# A helical minibinder against a Lysobacter Hpt domain

The starting design is an 81-residue minibinder with four helices, and it lays the third and fourth against a largely helical face of its target, an Hpt domain protein from Lysobacter. All the structures and binding effects described here are computed, not measured.

Target sequence: MTIHFPELAKLLENDQNKLQRVVWEFYRSSIKDLRRLEQAAAANEWQSVQRLAQRIQIGCLQLGEHDAANAAAGLAHSSAEFFADAYRQSLPQIVQTLDRAEEFVARGIAERNLPPDSAGVDITRH

Starting design: MKYRKYAEEFFSNPSKGGEIFKEVAEELLGEDIPEEEPENPEEEIEQLAKDILKDILKKGKSEKKIKKVLGVILWLLTFVN

Folding the sequences together gives this model.
């Protein structure tokens, strides 16, 4: 029932404050990167698509989300000819990881305070 | 972007992690630590990276763990421009 990131938690020695902060940054920044990736693809800016997908991939790897990392790698290697198929195949796994991150952060807010800097992000849904 | 070059080098060639760790530690910890809470997302990210780096330095962990933690630190710092 509880969603967590066991590899990252072990790496951070179960420091819940740092775990929450890293996962929150993953969620917030990867959502922005995904939106920018979609915009870049619509603009035929394939170098930007590659860079944004690679950053999402690296973030997924840091969280130990290996299926999502593989999906993001597929987007990083896409081209104008194959992007629509790659995006359709890859998006579900990336979204699933983002949903887990959102749920984890939202639960952490309910159980403890977050830094005041969360004013620009609404994490009240779950 | 003073940390982007470290990130690009590390994620393309992780075997250089030890050298990169030393350079990142000197750069990130050589800055004065603000007395006030971070006011924006980039300062918050930089403070998180500093907090994680300080923890690993205090605990004297293996080279393998240092490289994994460096991955988290450098990924975070790619959002600080």

Along binder helix 3, I45 rests on target E25, L48 on R21 and V22, and I52 on L12 and K18. Binder D51 and D55 form salt bridges with target R21 and K18, respectively. Around the turn into helix 4, binder K59, K61 and K65 all pair with E13 in a target loop.

On helix 4, binder K65, K68 and V69 surround target L11, and V72 meets target V22 and Q62. Binder W75 lies across target F26, I58, G59 and Q62, while T78 and F79 reach target R55. From helix 1, binder F11 touches target I58. Each trial is compared with the current lead, which at first is this design.

## The rim around target I58, L11 and E13

Trial 1, F11Y/E39L, is predicted to be neutral. The binder's new tyrosine rests on target I58 as the phenylalanine does, so the extra hydroxyl seems to be accommodated. Binder position 39 is in a loop and has no lasting contact with the target as either glutamate or leucine.

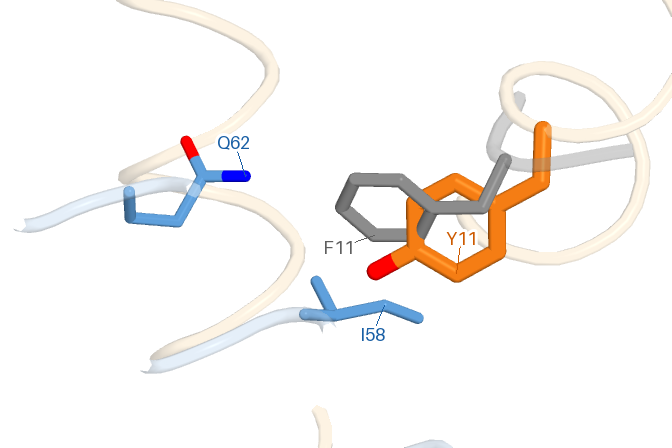
Binder F11Y beside target I58 and Q62, with the old side chain in gray, the new one in orange and target residues in blue. Each close-up shows one of several predicted models, with close polar atoms joined by dashes; the description keeps to bonds found in a majority of the models.

Trial 2 makes V69L/G71L in helix 4, and the calculation finds little difference. Binder L69 keeps the valine's contact with target L11, and L71 packs against target Q62, which the glycine only grazes. Binder W75 gains a hydrogen bond to the backbone of target R55, but V72 loses its packing on target V22 and its backbone hydrogen bond to Q62. The added bulk appears to trade one set of contacts for another.

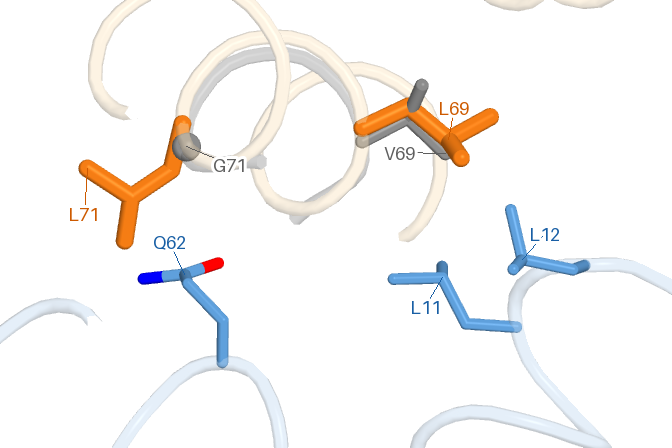
Binder V69L/G71L with target L11, L12 and Q62.

In trial 3, P41Q/K61D is computed to be neutral. On helix 3, binder Q41 retains the proline's packing on target R28 and adds hydrogen bonds to target E25, S29 and K32, while binder E44 gains a salt bridge to R28. In the loop, binder D61 replaces a salt bridge to target E13 with a close approach of like charges. The effects may cancel, or both may be small.

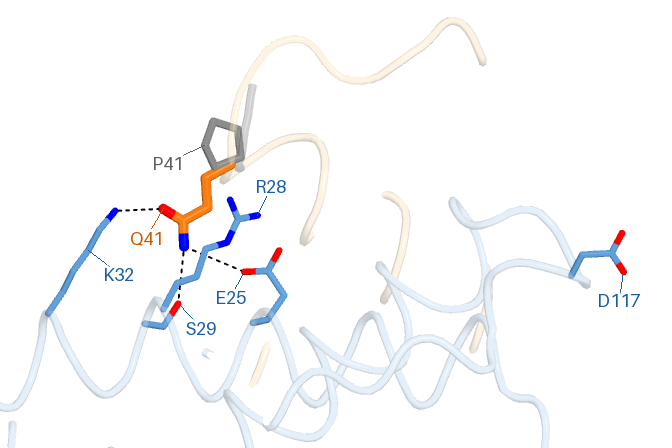
Binder P41Q among target E25, R28, S29 and K32.

Trial 4, K64E/K65E, leaves predicted binding about where it was. Binder position 64 has no stable partner before or after. Binder K65 packs on target L11 and E13 and forms a salt bridge with the latter, whereas E65 only brushes L11. That bridge seems dispensable, perhaps because other binder lysines are nearby, and K61 does now pack against target E13. The starting design remains the current lead.

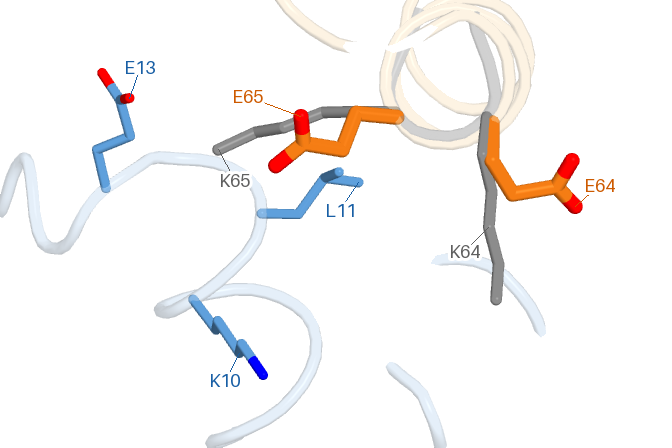
Binder K64E/K65E near target K10, L11 and E13.

## Helix 3 and the start of helix 4

Trial 5, P41V/L48E, is predicted to be strongly deleterious. In the current lead, binder P41 sits on target R28 and L48 on target R21 and V22. The variant cannot be placed reliably, so there are no new contacts to read. Putting a carboxylate against the nonpolar V22 is a plausible cost, although the valine at binder position 41 may contribute too.

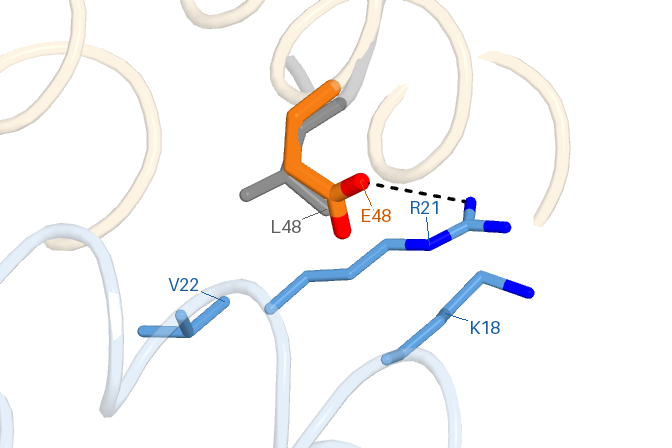
Binder L48E with target K18, R21 and V22.

Trial 6, N40H/K65L, is disfavored by the calculation. Binder loop position 40 makes no persistent contact in either form. Binder L65 still packs on target L11 but loses the packing and salt bridge with E13. K65E gives up the same bridge without a penalty in trial 4, so that loss alone does not explain the result.

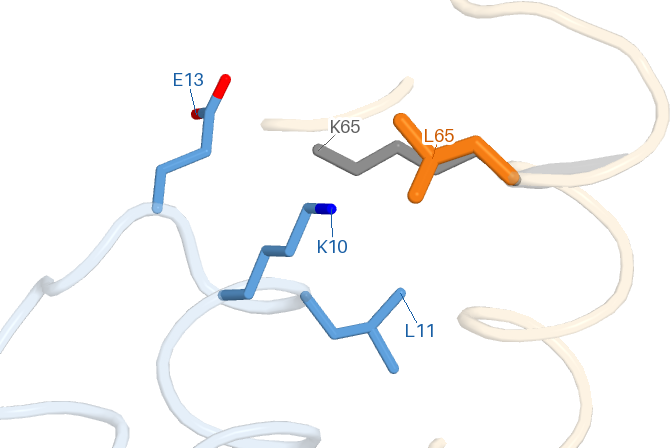
Binder K65L beside target K10, L11 and E13.

Trial 7 introduces F11V/L48W and is predicted to weaken binding greatly. Binder V11 no longer reaches target I58, and W48 lies on target K18 and R21, having lost the leucine's contact with V22. Binder E44 gains a salt bridge to target R21 while D51 loses its own, and binder I45 and V72 stop packing on target E25 and Q62, respectively. The indole may be too large to let helix 3 seat as before, though its effect is not isolated.

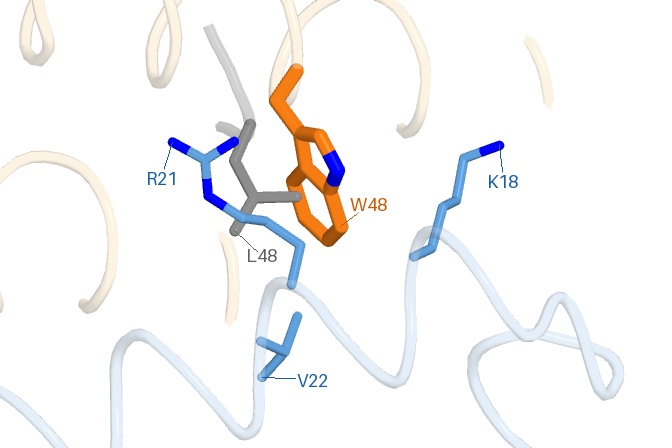
Binder L48W with target K18, R21 and V22.

Trial 8 introduces E27K/E44R and is predicted to strengthen binding. Binder position 27, on helix 2, has no steady partner in either form. On helix 3, E44 only grazes target R21, whereas R44 forms a salt bridge with target E25, though it also comes near the positive R28. Elsewhere, binder D55 gains packing on target K18 and V72 loses packing on target Q62.

The new bridge is the most evident explanation, since it gives an acidic target residue a complementary partner. However, both substitutions make the binder more positive, and their shares cannot be separated. The pair is carried forward in the current lead.

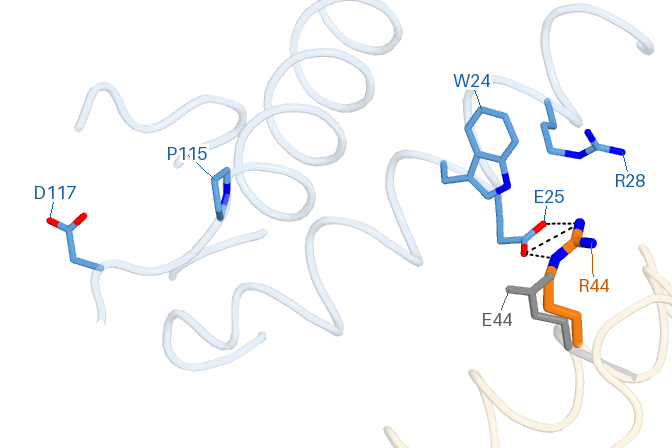
Binder E44R near target W24, E25 and R28.

Against this lead, trial 9, F11I/I45V, is computed to be neutral. Binder V45 still rests on target E25, so the smaller branched side chain seems sufficient. Binder I11 loses the contact with target I58, but F79 moves its packing from target S29 to I58 and takes over from binder T78 in making a backbone hydrogen bond to target R55. This rearrangement may compensate for the missing ring.

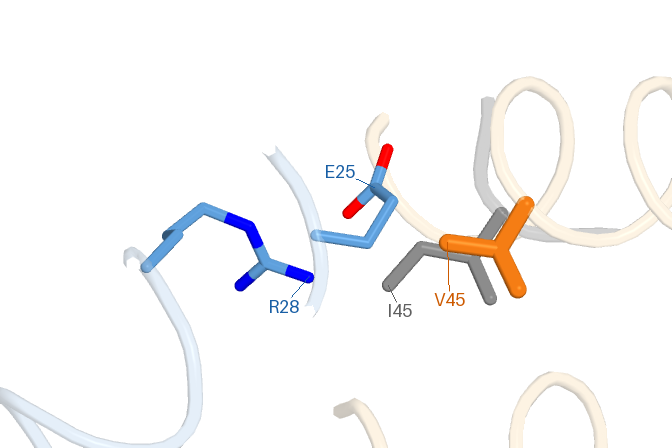
Binder I45V with target E25 and R28.

## The surface spanning target L11, K18 and Q62

Trial 10, K65L/G71R, is computed to be unfavorable. Binder L65 loses the bridge to target E13 and scarcely reaches L11, while R71 packs on target Q62. Binder V69 and V72 come away from target L11 and V22, respectively, although W75 and L76 pick up V22. The long arginine may be shifting helix 4. Both variants containing K65L are disfavored, which casts suspicion on the leucine too, but each carries another substitution.

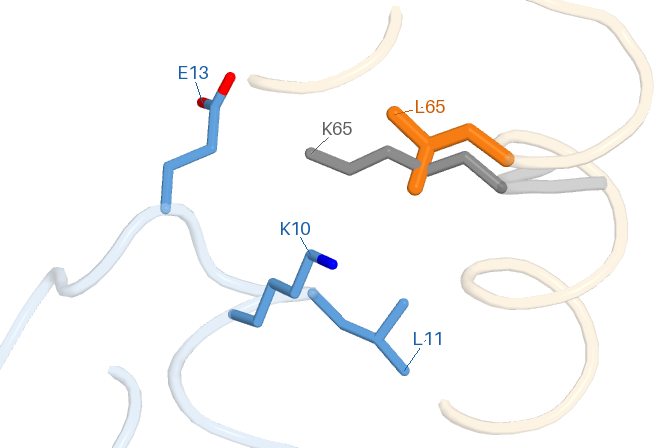
Binder K65L with target K10, L11 and E13.

Trial 11, D51S/K65E, is expected to bind about as well as the current lead. Binder S51 exchanges the salt bridge with target R21 for a hydrogen bond to K18, and binder Q47 now hydrogen-bonds to R21. Those basic target side chains thus keep polar partners, which may soften the loss. Binder E65 again gives up target E13 and most of its contact with L11, at no evident net cost.

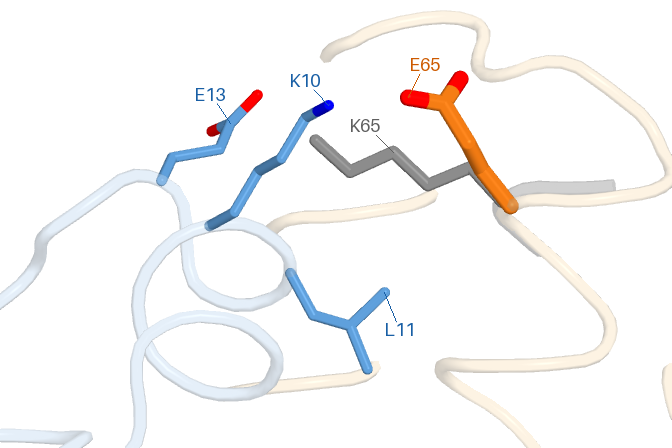
Binder K65E near target K10, L11 and E13.

In trial 12, I52E/G71Y is strongly disfavored by the calculation. In the current lead, binder I52 packs along target K18 and G71 just brushes target Q62. No dependable arrangement emerges for the variant, so any explanation is tentative. Glutamate could in principle pair with the lysine, but it removes nonpolar surface near target L12, while tyrosine may need more room than the glycine site offers. Leucine is tolerated at binder position 71 in trial 2, so glycine itself is not essential.

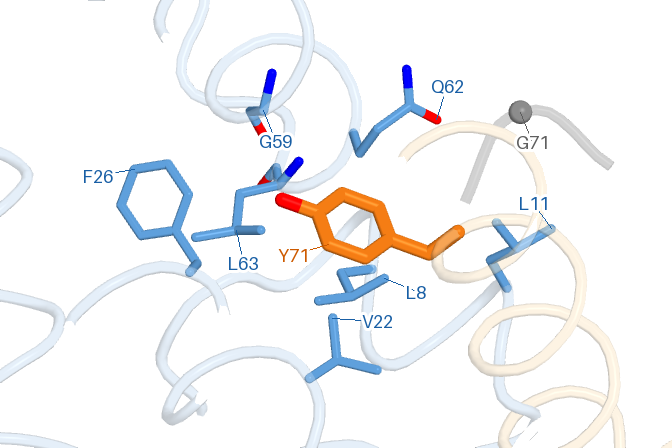
Binder G71Y laid onto the earlier design's pose, with target residues including L11, V22, F26 and Q62.

Trial 13, D55Q/F79W, is predicted to be neutral. Binder Q55 loses both the salt bridge to target K18 and the like-charge approach to D15. It keeps its packing on K18 and hydrogen-bonds to the backbone of target L12, while binder I52 shifts from K18 to L12. Binder W79 retains target S29 and R55 and extends to D33. There seems to be room for the larger ring, but the pair brings no net gain and is not kept.

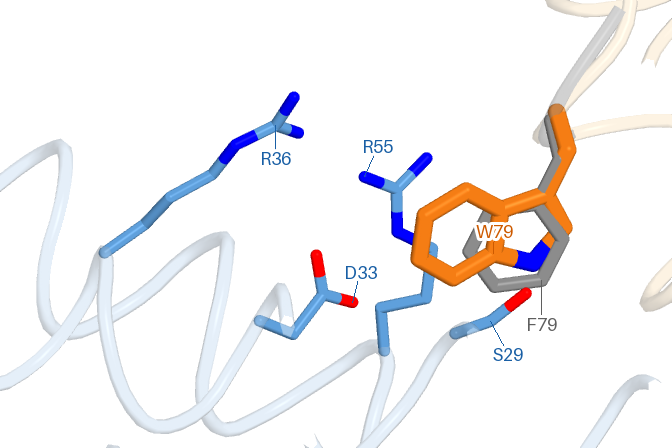
Binder F79W among target S29, D33, R36 and R55.

## The flanks of helices 3 and 4, and the helix 1 contact

Trial 14, P34N/Q47V, is predicted to be beneficial. Binder position 34 is in a loop without a lasting target contact, and position 47 on helix 3 only skims target R21 as either glutamine or valine. Binder V72 regains its packing on target Q62, and D55 loses its packing on target K18. These small changes do not account for the improvement. An effect on the binder's own conformation is possible, since replacing proline gives a loop more backbone freedom. Both substitutions join E27K/E44R in the current lead.

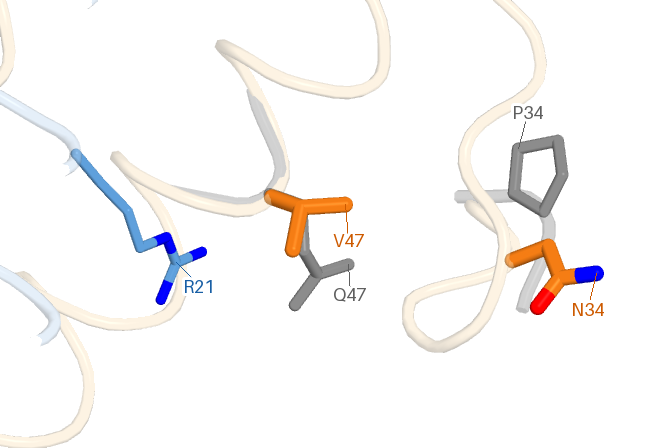
Binder P34N/Q47V, shown with target R21.

Trial 15, F11H/I52W, is expected to give a weaker binder. Binder H11 loses target I58, while W52 spreads from target K18 onto L11 and L12. On helix 4, V72 loses target V22 and W75 loses target Q62, despite gaining a hydrogen bond to the backbone of target R55. The bulky side chain may win local contact at the expense of the neighboring helix, though the histidine could share responsibility.

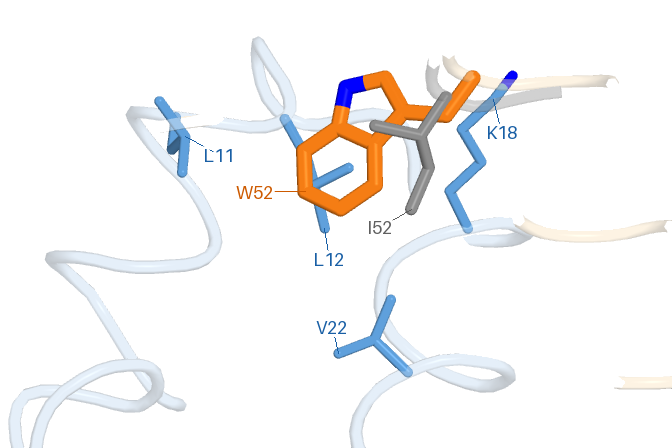
Binder I52W with target L11, L12, K18 and V22.

For trial 16, Y6F/V69T, the calculation shows no clear preference. Binder position 6 on helix 1 has no steady target contact either way. Threonine at 69 resembles valine in shape but is more polar, and it only grazes target L11. Binder I52 and V72 also lose packing on target K18 and Q62, respectively, while a like-charge approach between binder R4 and target R51 disappears. The current lead is unchanged.

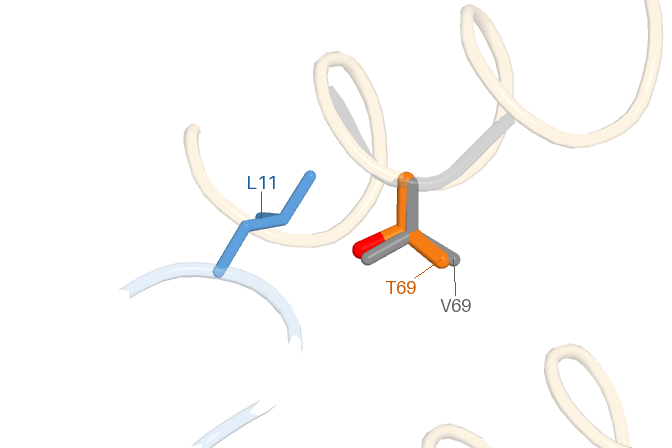
Binder V69T beside target L11.

Trial 17, K64E/V69T, is computed to be neutral. Binder E64, like the lysine, has no stable partner, T69 again loosens the contact with target L11, and binder R4 again parts from target R51. With leucine and threonine both tolerated in their pairings, position 69 appears fairly permissive.

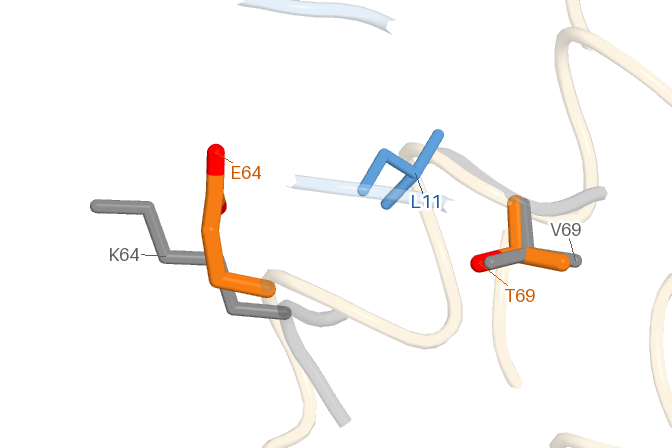
Binder K64E/V69T, shown with target L11.

Trial 18, F11R/K61R, is predicted to be deleterious. Neither arginine holds a target contact, so the packing on target I58 and the bridge from binder position 61 to target E13 both go. Binder V72 also loses target V22, and T78 loses its backbone hydrogen bond to target R55. Conserving a charge evidently need not conserve a salt bridge. Still, each direct contact is also lost in a neutral trial, with F11I or K61D, so the penalty may reflect the combined losses or the arginines themselves.

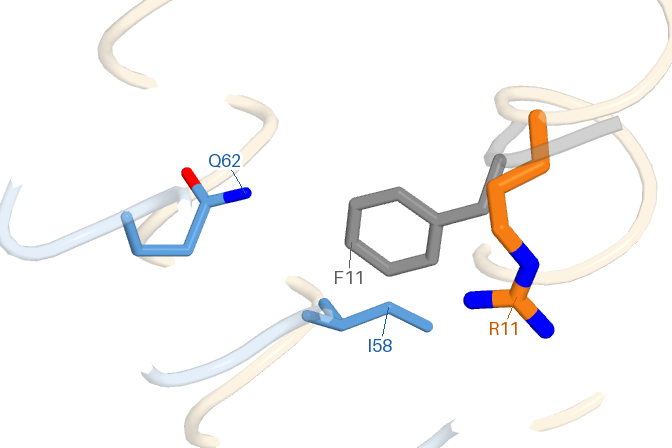
Binder F11R near target I58 and Q62.

## The interface as a whole

The best design overall comes from trial 14 and carries E27K/P34N/E44R/Q47V. It is predicted to be a far stronger binder than the starting design.

Final design: MKYRKYAEEFFSNPSKGGEIFKEVAEKLLGEDINEEEPENPEERIEVLAKDILKDILKKGKSEKKIKKVLGVILWLLTFVN

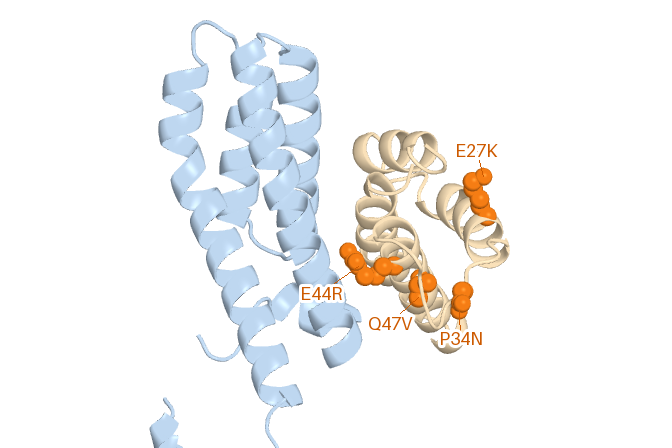
The whole final complex, with the target in pale blue, the binder in pale orange and the side chains of E27K/P34N/E44R/Q47V as orange spheres.

The predictions favor keeping the nonpolar center of helices 3 and 4. That means medium-sized aliphatic side chains at binder 48 and 52 along target K18, R21 and V22, valine at binder 72 against target V22 and Q62, and tryptophan at binder 75 over target F26, I58 and G59. The last two are never substituted, so their importance is inferred from contacts alone. Binder position 45 accepts isoleucine or valine, 69 accepts valine, leucine or threonine, and 79 accepts phenylalanine or tryptophan. At binder 11, phenylalanine and tyrosine maintain contact with target I58, and isoleucine is tolerated without it.

Around this center, the favored design places arginine at binder 44 opposite target E25, together with binder K27, N34 and V47, whose individual roles are unresolved. It also keeps acids facing target K18 and R21 and lysines around target E13, although several of those bridges can be lost with little predicted effect.

The calculation disfavors variants with glutamate or tryptophan at binder 48 or 52, arginine or tyrosine at 71, leucine at 65, or valine, histidine or arginine at 11. Each warning comes from paired substitutions and so is provisional. Taken together, the predictions favor preserving the size and nonpolar character of the central side chains and seeking gains at the periphery.